# Reading an antibody interface on a helix-turn-helix regulator

One lysine stands out on our target, a helix-turn-helix transcriptional regulator from Mogibacterium. It projects from a helix crowded with positive charge into an acidic loop of the starting binder, an antibody Fv. Every structure and outcome here is computed by a predictive model, and no binding has been measured.

Target sequence: MGNLPHINVDATGKQLKRIRKEHNFSVQDIQRQIGLISAQAIYKWERGLALPSLDNIVILAKLYKVTLDDLLVIE

Starting design: VH: EVQLQQSGPELVKPGASVKMSCKASGYTFALYGMHWVKQKPGQGLEWIGYILPSSGSIKYNEKFKGKATLTSDKSSSTAYMELSSLASEDSAVYYCARLEQLGESSYWGQGTLVTVSA VL: NIMMTQSPSSLAVSAGEKVTMSCKSSQSLFDEEDKKNRLAWYQQKPGQSPKLLIYWASTRASGVPDRFTGSGSGTDFTLTISSVQAEDLAVYYCHQSLKGFTFGGGTKLEIK

Predicted complex (target, then binder):
């Protein structure tokens, strides 16, 4: 059995920020779509200090019109 | 490695249209905007517009609205630009590019030469 | 609607000389979110596609020699080549990506 995959939290955060900026979304635009989330939480995700919850990752994938695999950097 | 492979040169008559392609490899096509840039012989670089393949969102330089039409196909990782109502001022090399943003490297196609001649 | 103006349009120098060229924007290129100036420099050698030299106004791209230095902030930016080499014959373009995407008109560098 080979090594189990894991999420590269830092690289995933950088990817989340880049795709947000590619869509011309502000952090406030993301807050409006997700609801009940602070700007600080979004900044933590993008800085690689935390991952979004599963529900939030699903919402982000829908918002950015990409797959979960596109958003997550898996190693 | 990231590569952008553009379609070959086009020799066309005034009033016609041309559609060129840019096939991307080595990265996740849907996640990055694809830019198009015009360069007339001996002249500078002029930004035409971009398309984000994930959303299909497009932004044009106002100068090129009505002239250029950008599309993409995520399944083939290919971006397209169509130039309509060709005239002599449209003779140029046209590049596709993934331009620098947020400190990431840039990548350029080799260019597609369009020559409009009577 | 950010306009980019480069100067001079061309210059010629001897190998080994220092070269400085200017890029000015009609609006500040400082991104308040990232605390970076969204200004890049591209090099285009004869017959080639452009190549990224500098991003964030002053950061060299991978593989770019130390003789290339970017500086400036806000609306005023400079590319400096400390000791010009024959292979530096090119047109140099600045590019802003803060609001839309705009290239400067270019500075053509010739080697005497």
């Amino acid at each position: 059995m080979g090594n189990l995959p894991h999420i590269n939290v830092d690289a995933t955060g950088k990817q989340l920020k880049r795709i947000r900026k590619e869509h011309n979304f502000s952090v406030q635009d993301i807050q409006r779509q997700i609801g009940l989330i602070s700007a600080q939480a979004i900044y933590k995700w993008e800085r690689g200090l935390a991952l979004p919850s599963l529900d939030n990752i699903v919402i982000l994938a829908k918002l950015y019109k990409v797959t979960l695999d596109d958003l997550l950097v898996i190693e | 490695e990231v590569q952008l492979q553009q379609s070959g040169p086009e020799l066309v008559k005034p009033g016609a249209s041309v559609k060129m392609s840019c096939k991307a490899s080595g990265y996740t096509f849907a996640l990055y905007g694809m830019h198009w840039v015009k360069q007339k012989p001996g002249q500078g670089l002029e930004w035409i517009g971009y398309i984000l393949p994930s959303s299909g969102s497009i932004k044009y330089n106002e100068k090129f609205k009505g002239k250029a039409t950008l599309t993409s196909d995520k399944s083939s990782s290919t971006a397209y630009m169509e130039l309509s109502s060709l005239a002599s001022e449209d003779s140029a090399v046209y590049y596709c590019a993934r331009l620098e943003q947020l400190g990431e490297s840039s990548y350029w196609g080799q260019g597609t030469l369009v020559t409009v001649s009577a | 609607n950010i306009m980019m103006t480069q100067s001079p349009s061309s210059l010629a120098v001897s190998a080994g000389e220092k070269v400085t060229m200017s890029c000015k924007s009609s609006q500040s290129l400082f991104d308040e979110e990232d605390k970076k100036n969204r200004l890049a420099w591209y090099q285009q050698k004869p017959g080639q596609s452009p190549k990224l030299l500098i991003y964030w106004a002053s950061t060299r791209a991978s593989g770019v020699p130390d003789r290339f230095t970017g500086s400036g902030s806000g609306t005023d930016f400079t590319l400096t080549i400390s000791s010009v080499q024959a292979e530096d014959l090119a047109v140099y373009y600045c590019h802003q990506s803060l609001k839309g995407f705009t290239f400067g008109g270019g500075t053509k560098l010739e080697i005497k």

Numbering is sequential along each chain. Binder residues are marked heavy or light, and all others belong to the target.

That lysine is Lys21. It forms salt bridges with light Asp31, light Glu33 and light Asp34 in CDR-L1, a loop that also reaches Lys17 and Arg20. The heavy chain covers Arg18, Glu22, His23 and a hydrophobic patch at Ile19 and Val66. Each trial alters the running best, initially the starting design.

## The charged helix

Trial 1. What happens with glutamine in place of heavy Leu31, tryptophan in place of heavy Glu104 and tyrosine in place of light Glu33?

Prediction: The variant ranks far lower, so we keep the start. The leucine covers the hydrophobic patch, heavy Glu104 pairs with Arg18, and light Glu33 pairs with Arg20 and Lys21. Losing nonpolar packing and complementary charge together is plausibly costly, but the model cannot place this variant reliably, so its contacts are unknown.

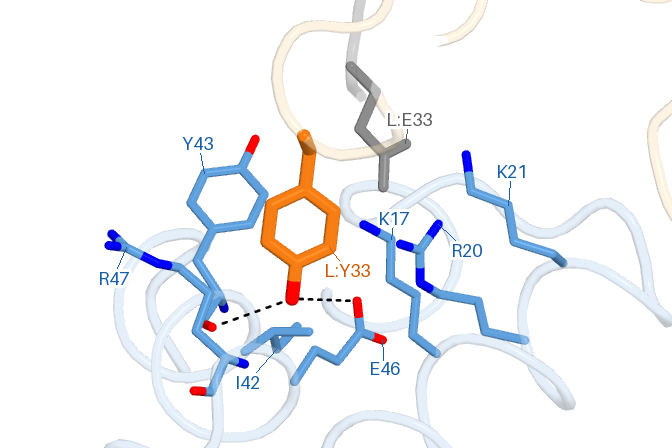
Tyrosine (orange) in place of light Glu33 (gray), with target residues in blue, including Arg20, Lys21 and Glu46. These views use one predicted model apiece and draw its polar contacts as dashes; a bond that most other predictions lack is treated as absent in the text.

Trial 2. How about serine in place of heavy Tyr32, arginine in place of heavy Gln101 and tyrosine in place of light Arg38?

Prediction: The calculation favors this design, which becomes the running best. Serine hydrogen bonds to Arg18, where the ring only packed. In CDR-H3, the new arginine lies against Lys21 and makes a backbone hydrogen bond to Glu22, residues the glutamine merely grazed. The light chain sheds a positive charge beside Lys21, probably easing repulsion. Any of these may help offset Arg18 losing its salt bridge to heavy Glu104 and its backbone bond from heavy Leu31.

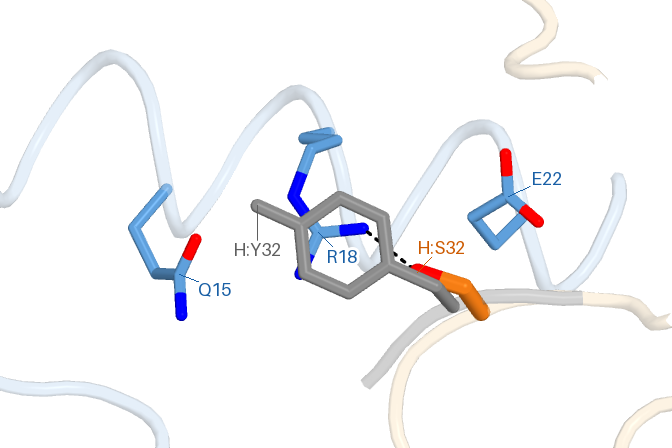
Serine in place of heavy Tyr32, with Gln15, Arg18 and Glu22.

Trial 3. What follows from histidine in place of heavy Gly33, valine in place of heavy Leu52 and tyrosine in place of light Asp34?

Prediction: By the model, binding is much less likely, and the running best stands. No dependable pose emerges. The glycine backbone bonds to Glu22, perhaps leaving little room for a ring. Valine also shortens a side chain that reaches His23, and tyrosine removes the charge paired with Lys17 and Lys21.

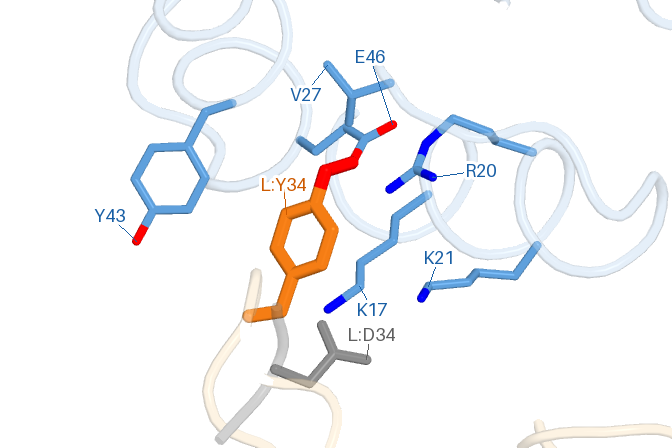
Tyrosine in place of light Asp34, with Lys17, Arg20 and Lys21.

Trial 4. And glutamine in place of heavy Glu100, serine in place of heavy Arg101 and tryptophan in place of light Asp34?

Prediction: This is expected to be a far weaker binder and is set aside. Its placement is uncertain, but we know what is removed: the acid facing Arg18, an acid facing Lys17 and Lys21, and the long side chain resting on Lys21. A poorer charge match is a reasonable suspect.

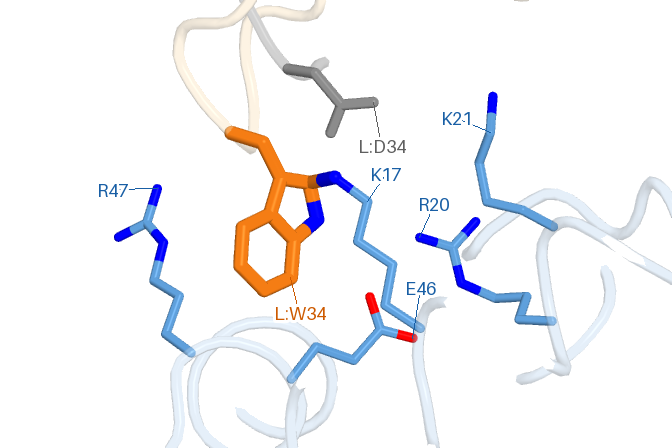
Tryptophan in place of light Asp34, with Lys17, Arg20 and Lys21.

## Around His23 and Lys65

Trial 5. Turning to CDR-H2, what do you expect from threonine in place of heavy Ser55 and glutamate in place of heavy Ser57?

Prediction: The pair ranks higher, and both are carried forward. Threonine, with its extra methyl group, rests against Lys65, which serine only brushed. Glutamate reaches Asn24 for a hydrogen bond from a position that had no consistent contact. Heavy Tyr50 also bonds to Asn24, while light Glu33 loses a contact with Tyr43. The larger side chains seem to extend the rim of the interface.

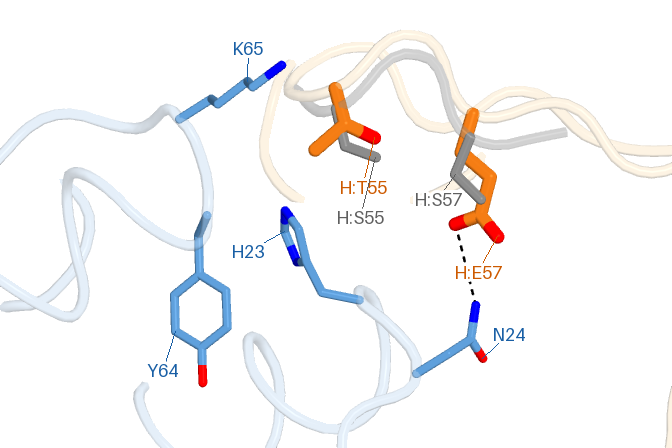
Threonine in place of heavy Ser55 and glutamate in place of heavy Ser57, with His23, Asn24 and Lys65.

Trial 6. What if we put histidine in place of heavy Ser54, aspartate in place of heavy Thr55 and arginine in place of light Tyr38?

Prediction: The calculation strongly disfavors the set, so none is kept. The local contacts look reasonable: histidine meets Val66 and bonds to the Lys65 backbone, while aspartate takes over the serine's hydrogen bond to His23. However, positive charge returns beside Lys21 and heavy Leu31 loses Ile19. Either could contribute to the drop.

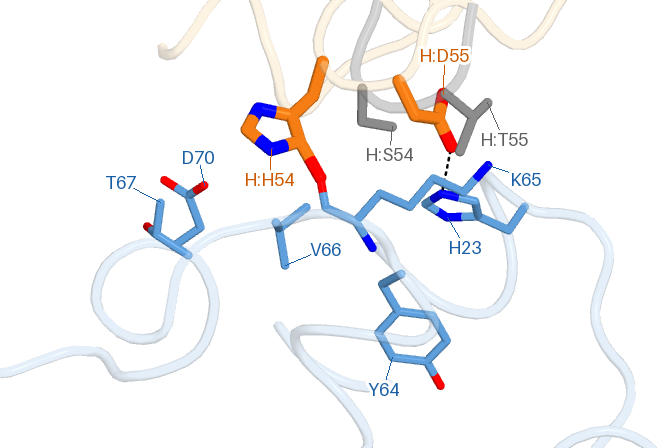
Histidine in place of heavy Ser54 and aspartate in place of heavy Thr55, with His23, Lys65 and Val66.

Trial 7. How does the design fare with threonine in place of heavy Leu52 and tyrosine in place of heavy Arg98?

Prediction: It ranks far below the running best and is dropped. Threonine still touches His23, and tyrosine trades a like charge near Arg18 for a hydrogen bond. These contacts do not explain the result.

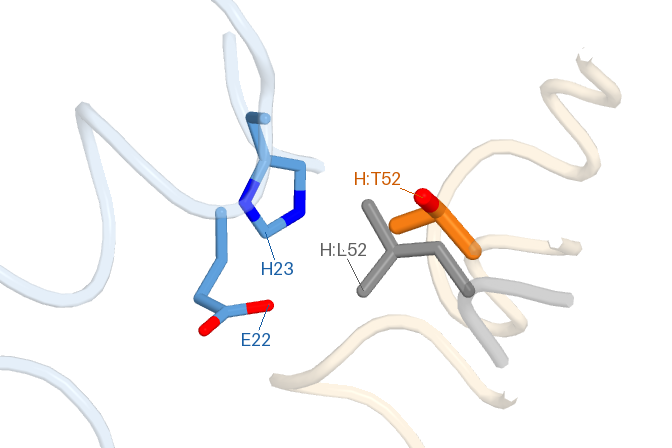
Threonine in place of heavy Leu52, with Glu22 and His23.

## The hydrophobic patch and the flanking loops

Trial 8. What of tryptophan in place of heavy Leu31, arginine in place of heavy Leu52 and leucine in place of light Tyr38?

Prediction: A much weaker binder is expected, leaving the running best unchanged. Tryptophan keeps Ile19 but lies along the helix, giving up Val66 and Asp70. Arginine gains a salt bridge to Glu22, and the new leucine finds no lasting partner. Meanwhile, heavy Gly33, heavy Tyr50 and heavy Ser54 lose hydrogen bonds, suggesting that the added bulk disturbs its neighbors.

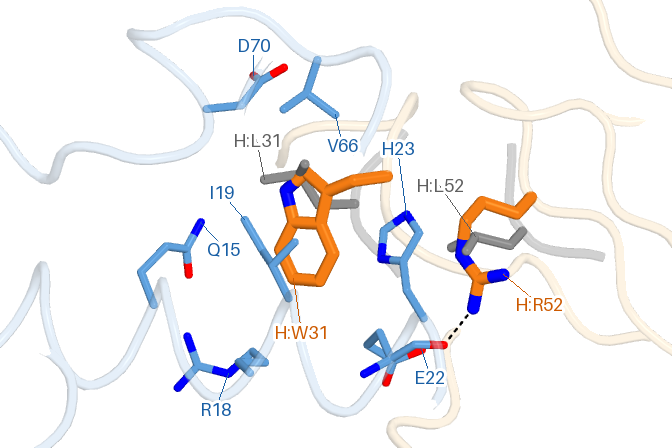
Tryptophan in place of heavy Leu31 and arginine in place of heavy Leu52, with Ile19, Glu22, His23 and Val66.

Trial 9. In CDR-L1, what comes of tryptophan in place of light Asp31 and phenylalanine in place of light Glu33?

Prediction: The model finds this variant far less likely to bind, and it is discarded. Both acids pair with Lys21, and the glutamate also with Arg20. Aromatic rings can stack against cations, but here they appear to be poor substitutes for salt bridges, and no convincing complex forms.

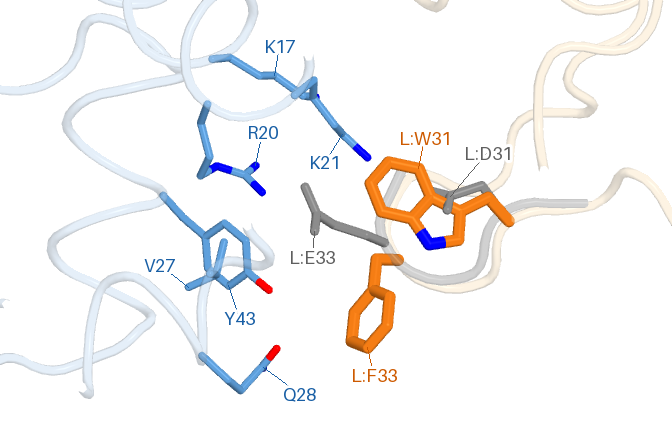
Tryptophan in place of light Asp31 and phenylalanine in place of light Glu33, overlaid on the earlier pose with Arg20 and Lys21.

Trial 10. Where do methionine in place of heavy Leu31 and tyrosine in place of heavy Leu102 leave us?

Prediction: The design ranks much lower, and both leucines stay. Methionine keeps the patch, adding Leu71 and a backbone bond to Arg18. Tyrosine, like leucine, lies against Arg18 and Lys21. The cost may lie in CDR-H2, which gains some packing but loses hydrogen bonds to His23 and Asn24 and a contact with Lys65.

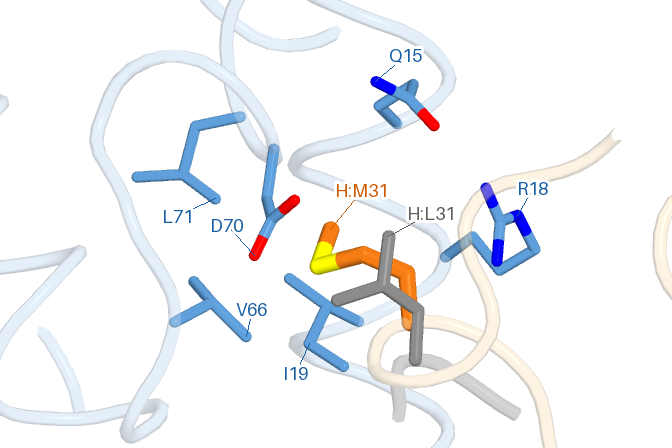
Methionine in place of heavy Leu31, with Ile19, Val66, Asp70 and Leu71.

Trial 11. What would glutamine in place of heavy Ser54 and glutamate in place of heavy Thr55 do?

Prediction: They are heavily disfavored by the calculation and go no further. Serine bonds to His23 and threonine leans on Lys65. An acid near that lysine sounds attractive, but longer side chains may not fit this turn. Without a trustworthy pose, that remains a guess.

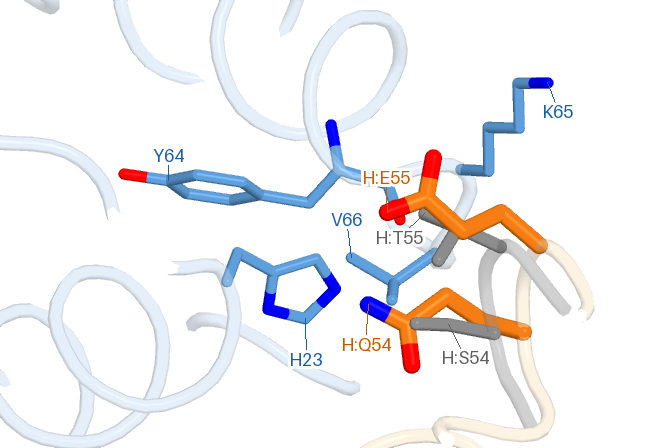
Glutamine in place of heavy Ser54 and glutamate in place of heavy Thr55, overlaid on the earlier pose with His23 and Lys65.

## Around Arg18 and Glu22

Trial 12. How would you call asparagine in place of both heavy Lys59 and heavy Glu104?

Prediction: This is expected to be a stronger binder and becomes the running best. The lysine only skimmed Asn24, whereas the glutamate had regained its salt bridge to Arg18. Neither asparagine holds a target contact, so the benefit may be indirect. Heavy Leu31 recovers its backbone bond to Arg18 and heavy Arg101 settles against Glu22, although heavy Tyr50 loses its bond to Asn24 and heavy Glu100 nears the like-charged Glu22.

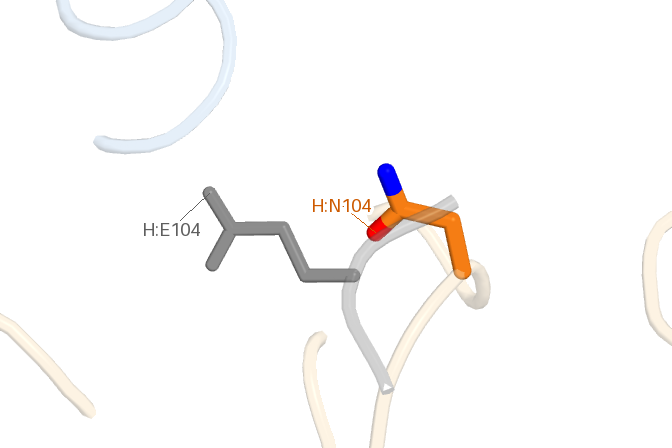
Asparagine in place of heavy Glu104, with the old binder overlaid on the new pose and no target residue near enough to draw.

Trial 13. What about alanine in place of heavy Gly33 and glutamate in place of heavy Arg101?

Prediction: Binding becomes far less likely, by the model, and neither is adopted. Both original residues make backbone bonds to Glu22, and the arginine also engages Lys21 and Asn24. The variant has no settled pose. A methyl group might crowd Glu22, and a new acid might repel it.

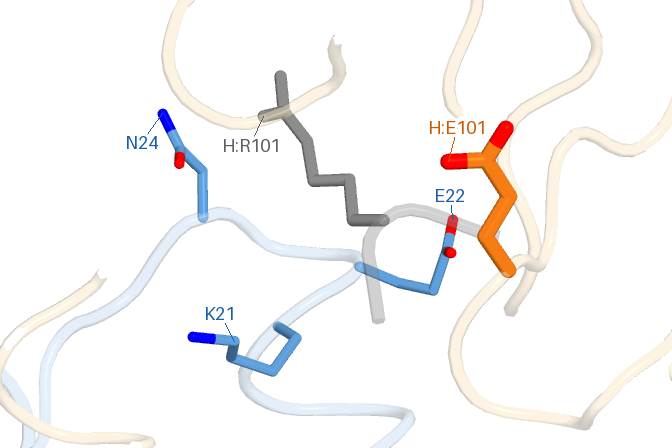
Glutamate in place of heavy Arg101, overlaid on the earlier pose with Lys21, Glu22 and Asn24.

Trial 14. What results from threonine in place of heavy Glu100, serine in place of light Asp31 and glutamate in place of light Asp34?

Prediction: The variant ranks far lower, so the running best holds. Acids facing Arg18 and Lys21 disappear, and the one bridging Lys17 and Lys21 lengthens. The model offers no firm arrangement, but any relief of repulsion near Glu22 seems too small to compensate.

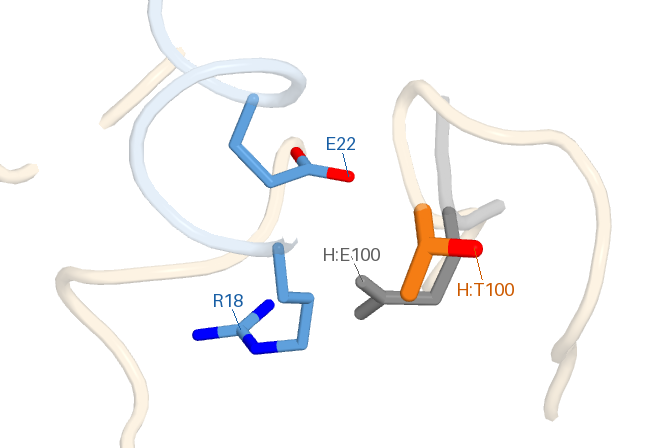
Threonine in place of heavy Glu100, overlaid on the earlier pose with Arg18 and Glu22.

Trial 15. How do arginine in place of heavy Leu31 and leucine in place of heavy Glu100 compare with the running best?

Prediction: The calculation disfavors them by a wide margin, and they are not kept. A positive charge replaces the leucine covering Ile19 and Val66, while nearby Arg18 loses its acidic partner. Both look like mismatches, though the pose is too uncertain to check.

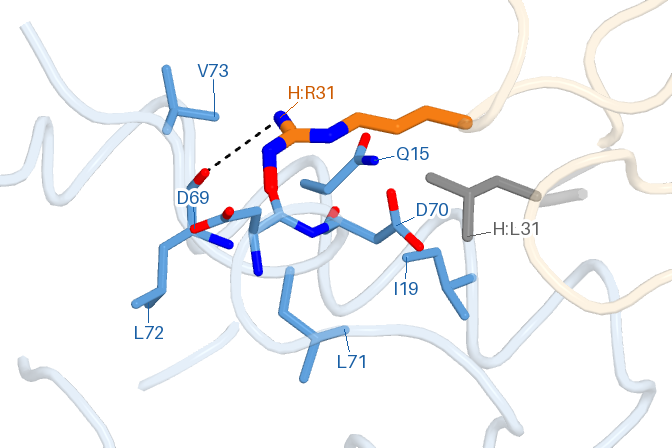
Arginine in place of heavy Leu31, with Gln15, Ile19 and Asp70.

## The whole interface

The best design comes from trial 12 and carries the substitutions of trials 2, 5 and 12. It ranks far higher than the start, with a confidently predicted interface.

Final design: VH: EVQLQQSGPELVKPGASVKMSCKASGYTFALSGMHWVKQKPGQGLEWIGYILPSTGEINYNEKFKGKATLTSDKSSSTAYMELSSLASEDSAVYYCARLERLGNSSYWGQGTLVTVSA VL: NIMMTQSPSSLAVSAGEKVTMSCKSSQSLFDEEDKKNYLAWYQQKPGQSPKLLIYWASTRASGVPDRFTGSGSGTDFTLTISSVQAEDLAVYYCHQSLKGFTFGGGTKLEIK

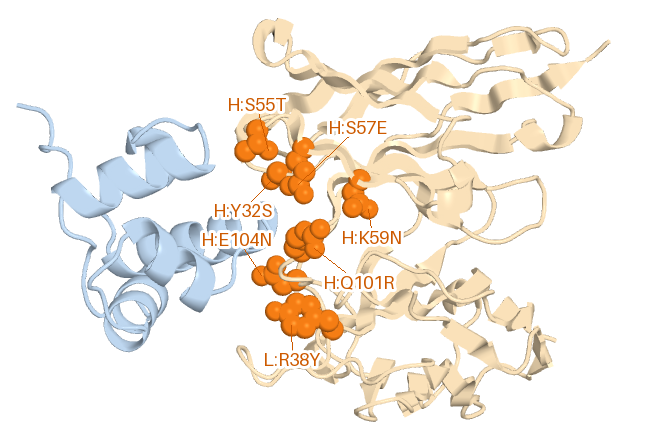
The final complex, with the target pale blue, the binder pale orange and the side chains that differ from the start as orange spheres.

So what does this target want? The substitutions came in groups, so lessons about single positions are inferences. The predictions favor acids at light 31, 33 and 34 facing Lys17, Arg20 and Lys21, with a neutral tyrosine at light 38. Around Arg18, they favor glutamate at heavy 100, a small hydrogen-bonding residue at heavy 32 and leucine at heavy 102, while an acid at heavy 104 is dispensable.

They also favor leucine at heavy 31 on the hydrophobic patch, and glycine at heavy 33 and arginine at heavy 101 beside Glu22. Toward His23 and Lys65, they favor leucine at heavy 52 and compact, neutral, polar residues at heavy 54 and 55. They disfavor designs that trade the light chain's acids for aromatics, strip the charge from heavy 100 or add bulk at heavy 31, 33 or 54, even when new contacts appear.